# A minibinder for a DUF2867 protein

The target is a DUF2867 domain-containing protein from Chitinophaga.

Target sequence: MEQDFWKVYIRGRKYYSDIRRMPVGNSTQTVANIFSIGGTRGWYYANWLWNLRGWADKLVGGPGMRGRKHPTTLHPGDNIDFWKVVIANPQQGILLLEAEMKIPGEAWLLFVLRDNNLTQTAVYVPDGIAGELYWWSVWPFHGFIFPGMIRRLISFSPRPAAVD

Starting binder sequence: DEELERLLKEFQDLHDQMKELFAENEDDDYSEEDIAKYFSLAFKFNIVAFKVFIELVKKMAEEANQ

Modelled complex:
């Protein structure tokens, strides 16, 4: 699958992106961490900001933080908080989410683990001047959240079950 | 126009300050002080962004009345 396959969803529109890449020491654990995101596991960094966004989303009629059905398994169409799964392929290390919260635009969050590197891509397509205001309003929060999120994704280690 | 130009300059300045504070060291262990400073800048940045939006809406309204 090509590195830029997500651009098909953009359909040539203006977009903003945040792309971060980090080498991965334990690819199996990192894929497991990616596929456990949201719900009770949370978003690995700054969960209070994710929860605040969910609360604000409900105030304007959005879905808010819906949780997730299964803690570790995802299929296309599943919900993770205010996201919908578009692609879920743990064998290829790919998870693509589409935003369902209320925004003046469209947004996606993509994780690709390939060749022992995790690429985290957030993409936003603004709708008009309101979409532009929204992007720049959330831009500082993205600058805080996304670096922490990718670092925690590659480093998180759950408690071993054998240590009970 | 001069108000908008002033606001855009302030917008760029705050943008640059926030980027410098969290320079790309790929480190999520920021001090409490650095986090507080960052969100103080973020608050100011949001105020300026909203003021820019208002000036743009005023300009659009002026064009519509002509």
């Amino acid at each position: 699958m090509e590195q830029d396959f997500w651009k098909v969803y953009i359909r040539g529109r203006k977009y903003y992106s945040d792309i971060r890449r980090m080498p991965v020491g334990n690819s199996t654990q990192t894929v497991a961490n990616i596929f456990s995101i949201g719900g009770t596991r949370g978003w690995y960094y700054a969960n209070w900001l994710w929860n605040l966004r969910g609360w604000a989303d409900k105030l304007v009629g959005g879905p808010g933080m819906r949780g997730r059905k299964h803690p570790t398994t995802l299929h296309p169409g599943d919900n993770i908080d205010f996201w919908k799964v578009v692609i879920a392929n743990p064998q290829q290390g790919i998870l693509l989410l589409e935003a369902e919260m209320k925004i003046p635009g469209e947004a996606w969050l993509l994780f690709v683990l390939r060749d022992n590197n995790l690429t985290q891509t957030a993409v936003y397509v603004p709708d008009g001047i309101a979409g532009e205001l929204y992007w720049w309003s959330v831009w500082p929060f993205h600058g805080f959240i996304f670096p922490g999120m990718i670092r925690r994704l590659i480093s998180f280690s759950p408690r071993p079950a054998a240590v009970d | 126009d001069e108000e908008l130009e002033r606001l855009l300059k302030e917008f760029q300045d705050l943008h640059d300050q926030m980027k410098e504070l969290f320079a790309e060291n790929e480190d999520d262990d920021y001090s409490e002080e650095d986090i507080a400073k960052y969100f103080s800048l973020a608050f100011k940045f949001n105020i300026v962004a909203f003021k820019v939006f208002i000036e743009l809406v005023k300009k659009m309204a002026e064009e519509a009345n002509q």

Every structure here is computed, and every verdict on binding comes from a prediction about the interface, not a measurement.

## The binder's connecting loop

Q: Is changing the binder's Asp28 to Arg likely to hurt the interaction?

A: No, it is predicted to help greatly. Asp28 only grazes target Arg151, whereas Arg28 makes a backbone hydrogen bond to it. Binder Glu26 and Asp29 gain salt bridges to target Arg20 and Arg151, respectively, suggesting a better-placed loop. This design becomes the parent, on which further substitutions are made.

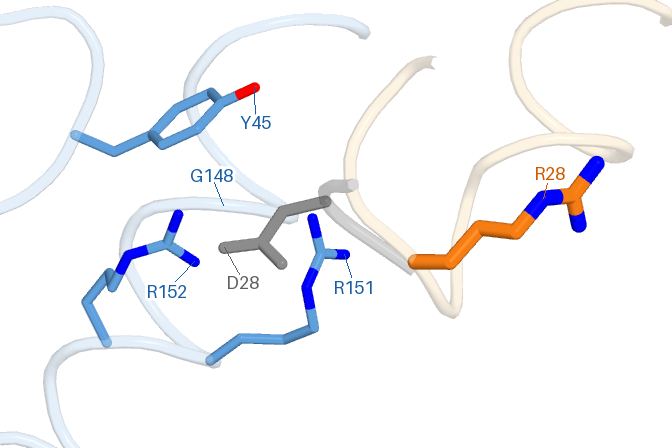
Asp28 to Arg, with the old side chain gray, the new one orange, and target Tyr45, Gly148, Arg151 and Arg152 blue. Dashes in these pictures mark polar contacts in a single prediction; a bond that most other predictions lack is treated as absent in the text.

## Along the binder's helices

Q: Does Leu56 to Phe strengthen or weaken the complex?

A: Neither, in the prediction. Both side chains rest against target Ile129 from the second helix, and the larger one appears to add nothing. The parent stays.

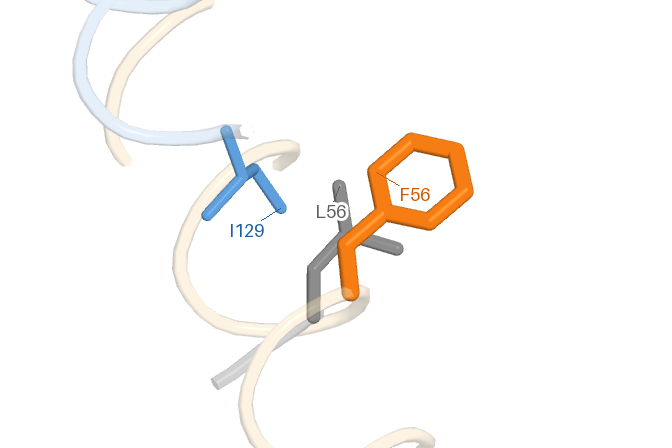
Leu56 to Phe beside target Ile129.

Q: Does the binder bind better with Phe45 to Tyr and Ala49 to Leu?

A: No, predicted binding is about the same. Tyr45 keeps the ring's contacts and adds a hydrogen bond to the backbone of target Trp136. Leu49 reaches target Leu133, Trp136 and Ser137, where alanine only brushes Leu133. However, binder Phe11 and Ala42 lose their packing, perhaps offsetting these gains. Neither substitution is kept.

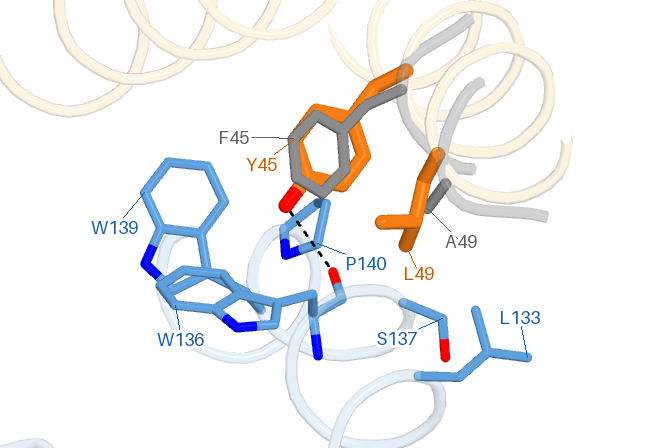
Phe45 to Tyr and Ala49 to Leu, with target Leu133, Trp136, Ser137, Trp139 and Pro140.

Q: Is the Phe22 to Pro design worth pursuing?

A: No, it is predicted to bind far worse. Phe22 lies against target Trp139, Pro140 and Gly143, while proline holds no lasting contact. Lacking a backbone amide hydrogen, proline probably also disturbs the first helix.

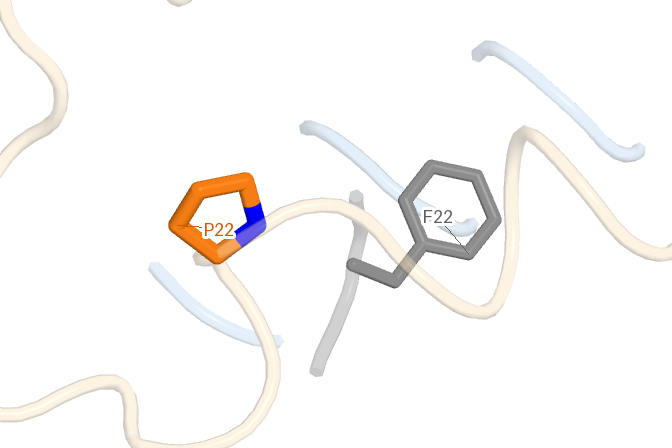
Phe22 to Pro, with the old binder laid onto the new pose and no target residue close enough to draw.

Q: Is the binder worse than its parent after Phe45 to Ala?

A: Yes, far worse by prediction. Phe45 covers target Trp136, Trp139 and Pro140, and with alanine the binder cannot be placed reliably. A methyl group is presumably too small for this hydrophobic patch.

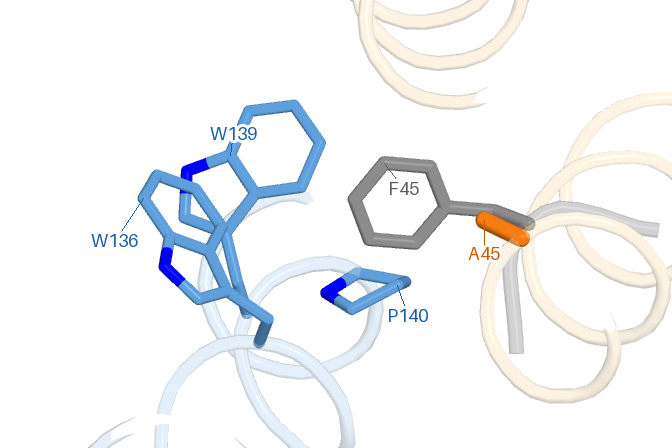
Phe45 to Ala, laid onto the parent's pose, with target Trp136, Trp139 and Pro140.

Q: Is Phe45 to Leu likely to hurt the interaction?

A: Yes, a large loss is predicted. Leucine still meets target Trp139 and Pro140 but loses Trp136. Together with the tyrosine and alanine designs, this suggests that the position needs an aromatic ring's breadth.

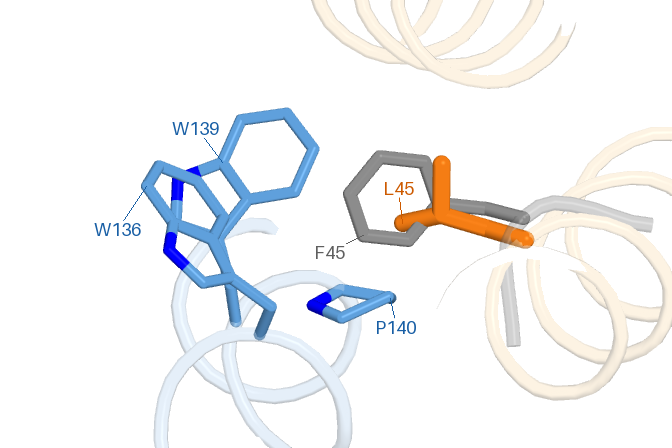
Phe45 to Leu beside target Trp136, Trp139 and Pro140.

## The loop and its flanking helices

Q: Does Asn25 to Phe strengthen or weaken the complex?

A: It greatly weakens the modelled complex. Asn25 hardly reaches target Arg151, while Phe25 makes a backbone hydrogen bond to it and leans on target Phe144. Binder Asp29 and Tyr30 also pick up target Tyr45. These added contacts do not explain the loss.

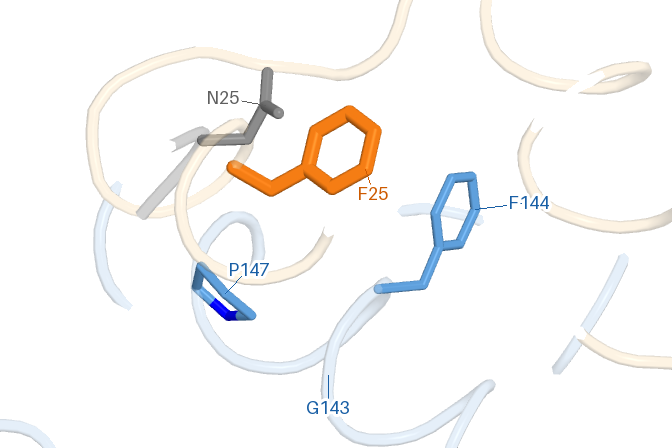
Asn25 to Phe near target Gly143, Phe144 and Pro147.

Q: Does the binder bind better with Phe22 to Leu and Phe39 to Asn?

A: No, it is expected to bind far worse. In the parent, Phe22 meets target Trp139, Pro140 and Gly143, and Phe39 meets target Trp48. With both rings replaced, no dependable arrangement emerges. This design alone cannot show which substitution is responsible.

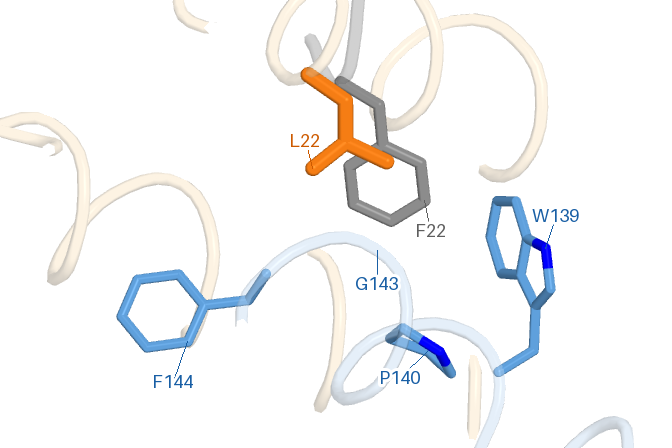
Phe22 to Leu with target Trp139, Pro140, Gly143 and Phe144.

Q: Is the design with Arg28 to Asp and Asn46 to Thr worth pursuing?

A: No, predicted binding is far worse. Asp28 trades the backbone hydrogen bond to target Arg151 for a salt bridge with Arg152. Thr46 scarcely meets target Ser137, losing asparagine's packing and its hydrogen bond to that residue's backbone. Undoing the earlier loop gain probably contributes, but both substitutions may matter.

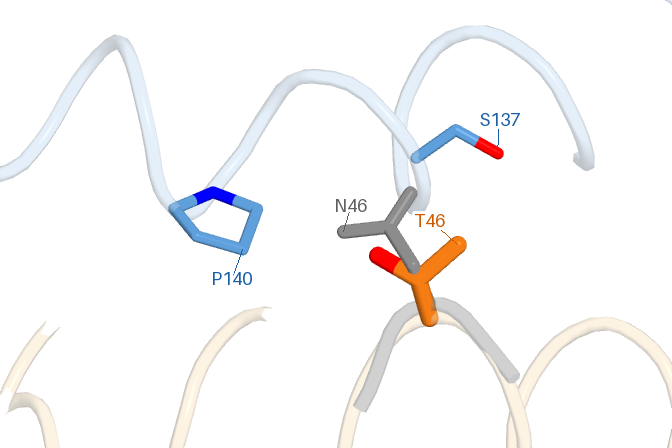
Asn46 to Thr near target Ser137 and Pro140.

Q: Is the binder worse than its parent after Met18 to Tyr?

A: Yes, it is predicted to be far worse. Met18 fits against target Trp139 and Pro140, whereas the tyrosine design has no trustworthy placement. A rigid ring may not fit where flexible methionine does.

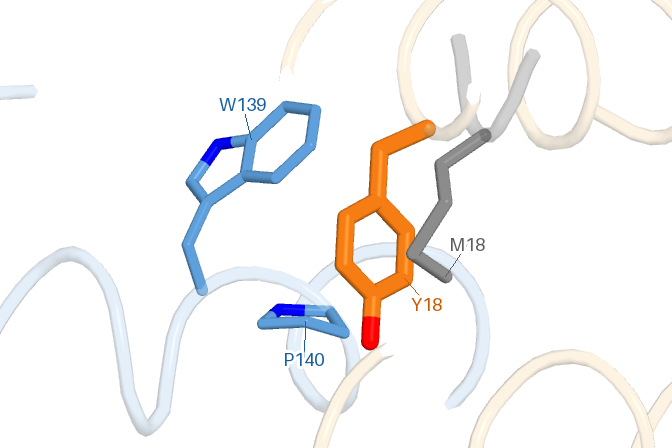
Met18 to Tyr beside target Trp139 and Pro140.

## Toward the ends of the helices

Q: Is Leu56 to Ala likely to hurt the interaction?

A: No, predicted binding stays about the same. Alanine nearly loses touch with target Ile129, while binder Phe50 gains contact with target Leu133. Since both larger and smaller side chains are tolerated, position 56 seems to contribute little. The parent keeps leucine.

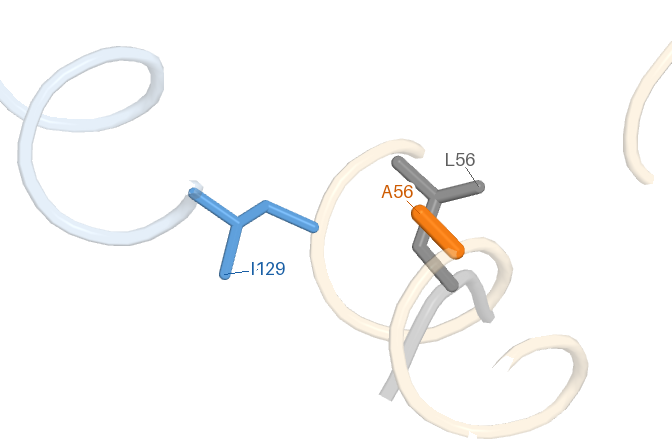
Leu56 to Ala beside target Ile129.

Q: Do Phe22 to Ser and Asp27 to Tyr strengthen or weaken the complex?

A: Neither, as modelled. Ser22 gives up target Trp139 and Pro140 but stays against Gly143, hydrogen bonding to its backbone and to target Arg20. Position 27 only skims target Arg151 either way. The polar bonds, with new contacts from binder Asn25, Glu26 and Tyr38, may compensate for the missing ring. The parent is unchanged.

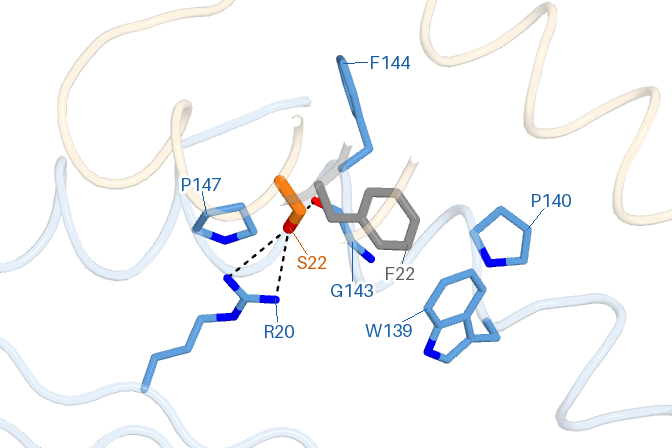
Phe22 to Ser with target Arg20, Trp139, Pro140, Gly143, Phe144 and Pro147.

Q: Does the binder bind better with Phe22 to Leu alone?

A: Yes, predicted binding is better, and this design becomes the parent. Leucine keeps target Trp139 and Gly143 while giving up Pro140. It may fit more comfortably, though the contacts do not explain the gain. The result also points to Phe39 to Asn as the damaging member of the earlier pair.

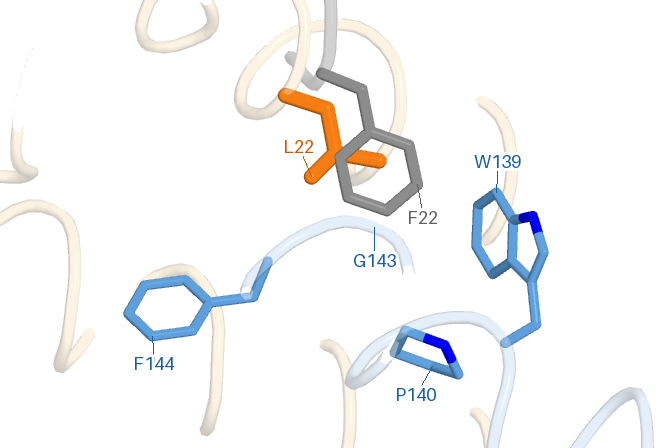
Phe22 to Leu beside target Trp139, Pro140, Gly143 and Phe144.

## Across the helical binding face

Q: Is the design with Tyr38 to Phe and Ala49 to Asn worth pursuing?

A: Yes, it is predicted to bind better and becomes the parent. Without the hydroxyl, Phe38 loses a hydrogen bond to the backbone of target Pro140, but packs against Phe141 as well as Pro140 and Phe144. Asn49 reaches further than alanine, touching target Trp136 and hydrogen bonding to Ser137 and the Leu133 backbone. Contacts shift elsewhere too, and neither substitution can be credited alone.

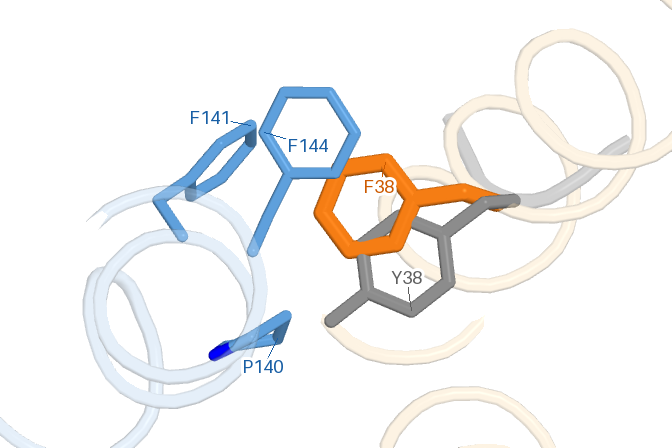
Tyr38 to Phe with target Pro140, Phe141 and Phe144.

Q: Is the binder worse than its parent after Leu22 to Pro?

A: Yes, far worse in the prediction. Leucine's contacts with target Trp139 and Gly143 disappear. Binder His15 also loses target Trp136, and binder Glu26 loses target Arg20 and Pro147, again consistent with proline distorting the helix.

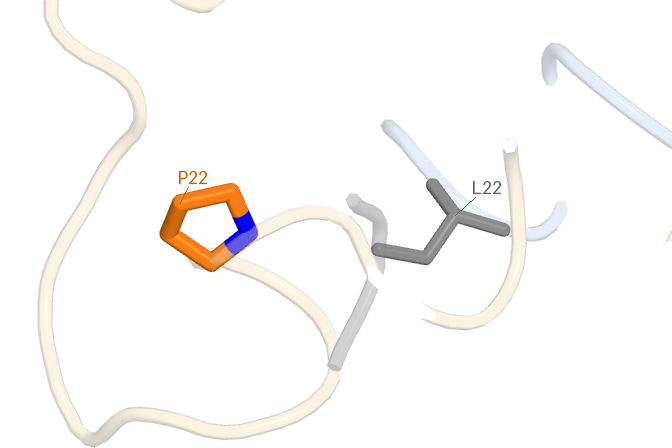
Leu22 to Pro, with the old binder laid onto the new pose and no target residue near enough to draw.

Q: Is Phe39 to His likely to hurt the interaction?

A: Yes, it is expected to hurt greatly. In this parent, Phe39 nestles against target Trp48, Leu49 and Phe141, and with histidine the binder's placement becomes uncertain. Like asparagine, histidine is probably too polar for this patch.

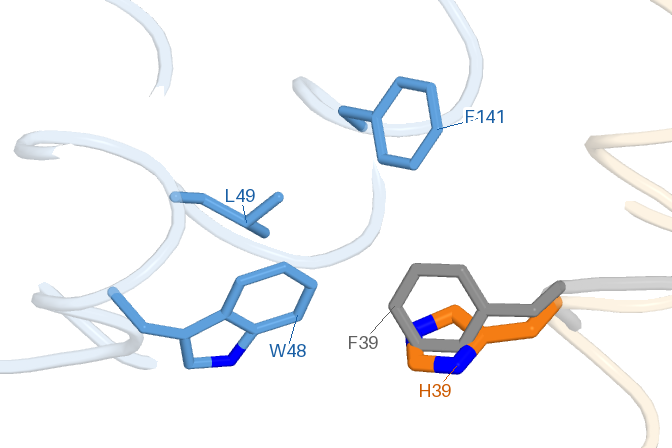
Phe39 to His beside target Trp48, Leu49 and Phe141.

Q: Do Asn46 to Thr and Phe53 to Val strengthen or weaken the complex?

A: They weaken the predicted complex. Thr46 loses asparagine's hydrogen bonds to the side chain and backbone of target Ser137, while Val53 retains phenylalanine's partners, target Ile129 and Leu133. The lost bonds are a plausible cause, but neither substitution is tested alone.

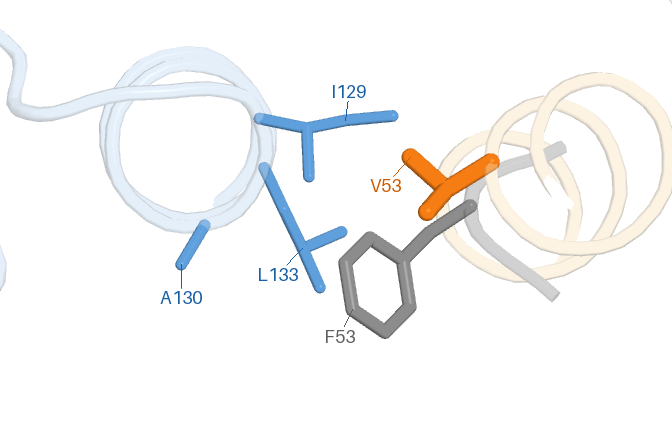
Phe53 to Val near target Ile129, Ala130 and Leu133.

## The whole interface

The best design carries Phe22 to Leu, Asp28 to Arg, Tyr38 to Phe and Ala49 to Asn. Its interface is modelled with confidence, and it is predicted to bind far better than the starting design.

Final sequence: DEELERLLKEFQDLHDQMKELLAENEDRDYSEEDIAKFFSLAFKFNIVNFKVFIELVKKMAEEANQ

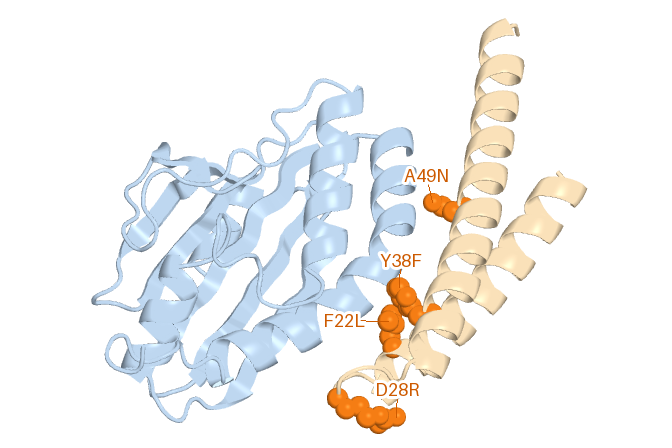
The final complex, with the target pale blue, the binder pale orange, and side chains that differ from the start as orange spheres.

The predictions favor hydrophobic cover for the target surface from Trp136 to Phe144. On the binder, that means an aromatic ring at 45, methionine at 18, leucine at 22 and phenylalanine at 39, which also reaches target Trp48 and Leu49. Binder Phe38 and Asn49 are favored as a pair.

Around this core, they favor polar contacts. Binder Asn46 and Asn49 hydrogen bond to target Ser137, and a loop carrying Arg28 presents acidic Glu26 and Asp29 to target Arg20, Arg151 and Arg152.

Binder position 56 tolerates different sizes. The predictions argue against proline at 22, tyrosine at 18, phenylalanine at 25, polar side chains at 39 and smaller, nonaromatic ones at 45.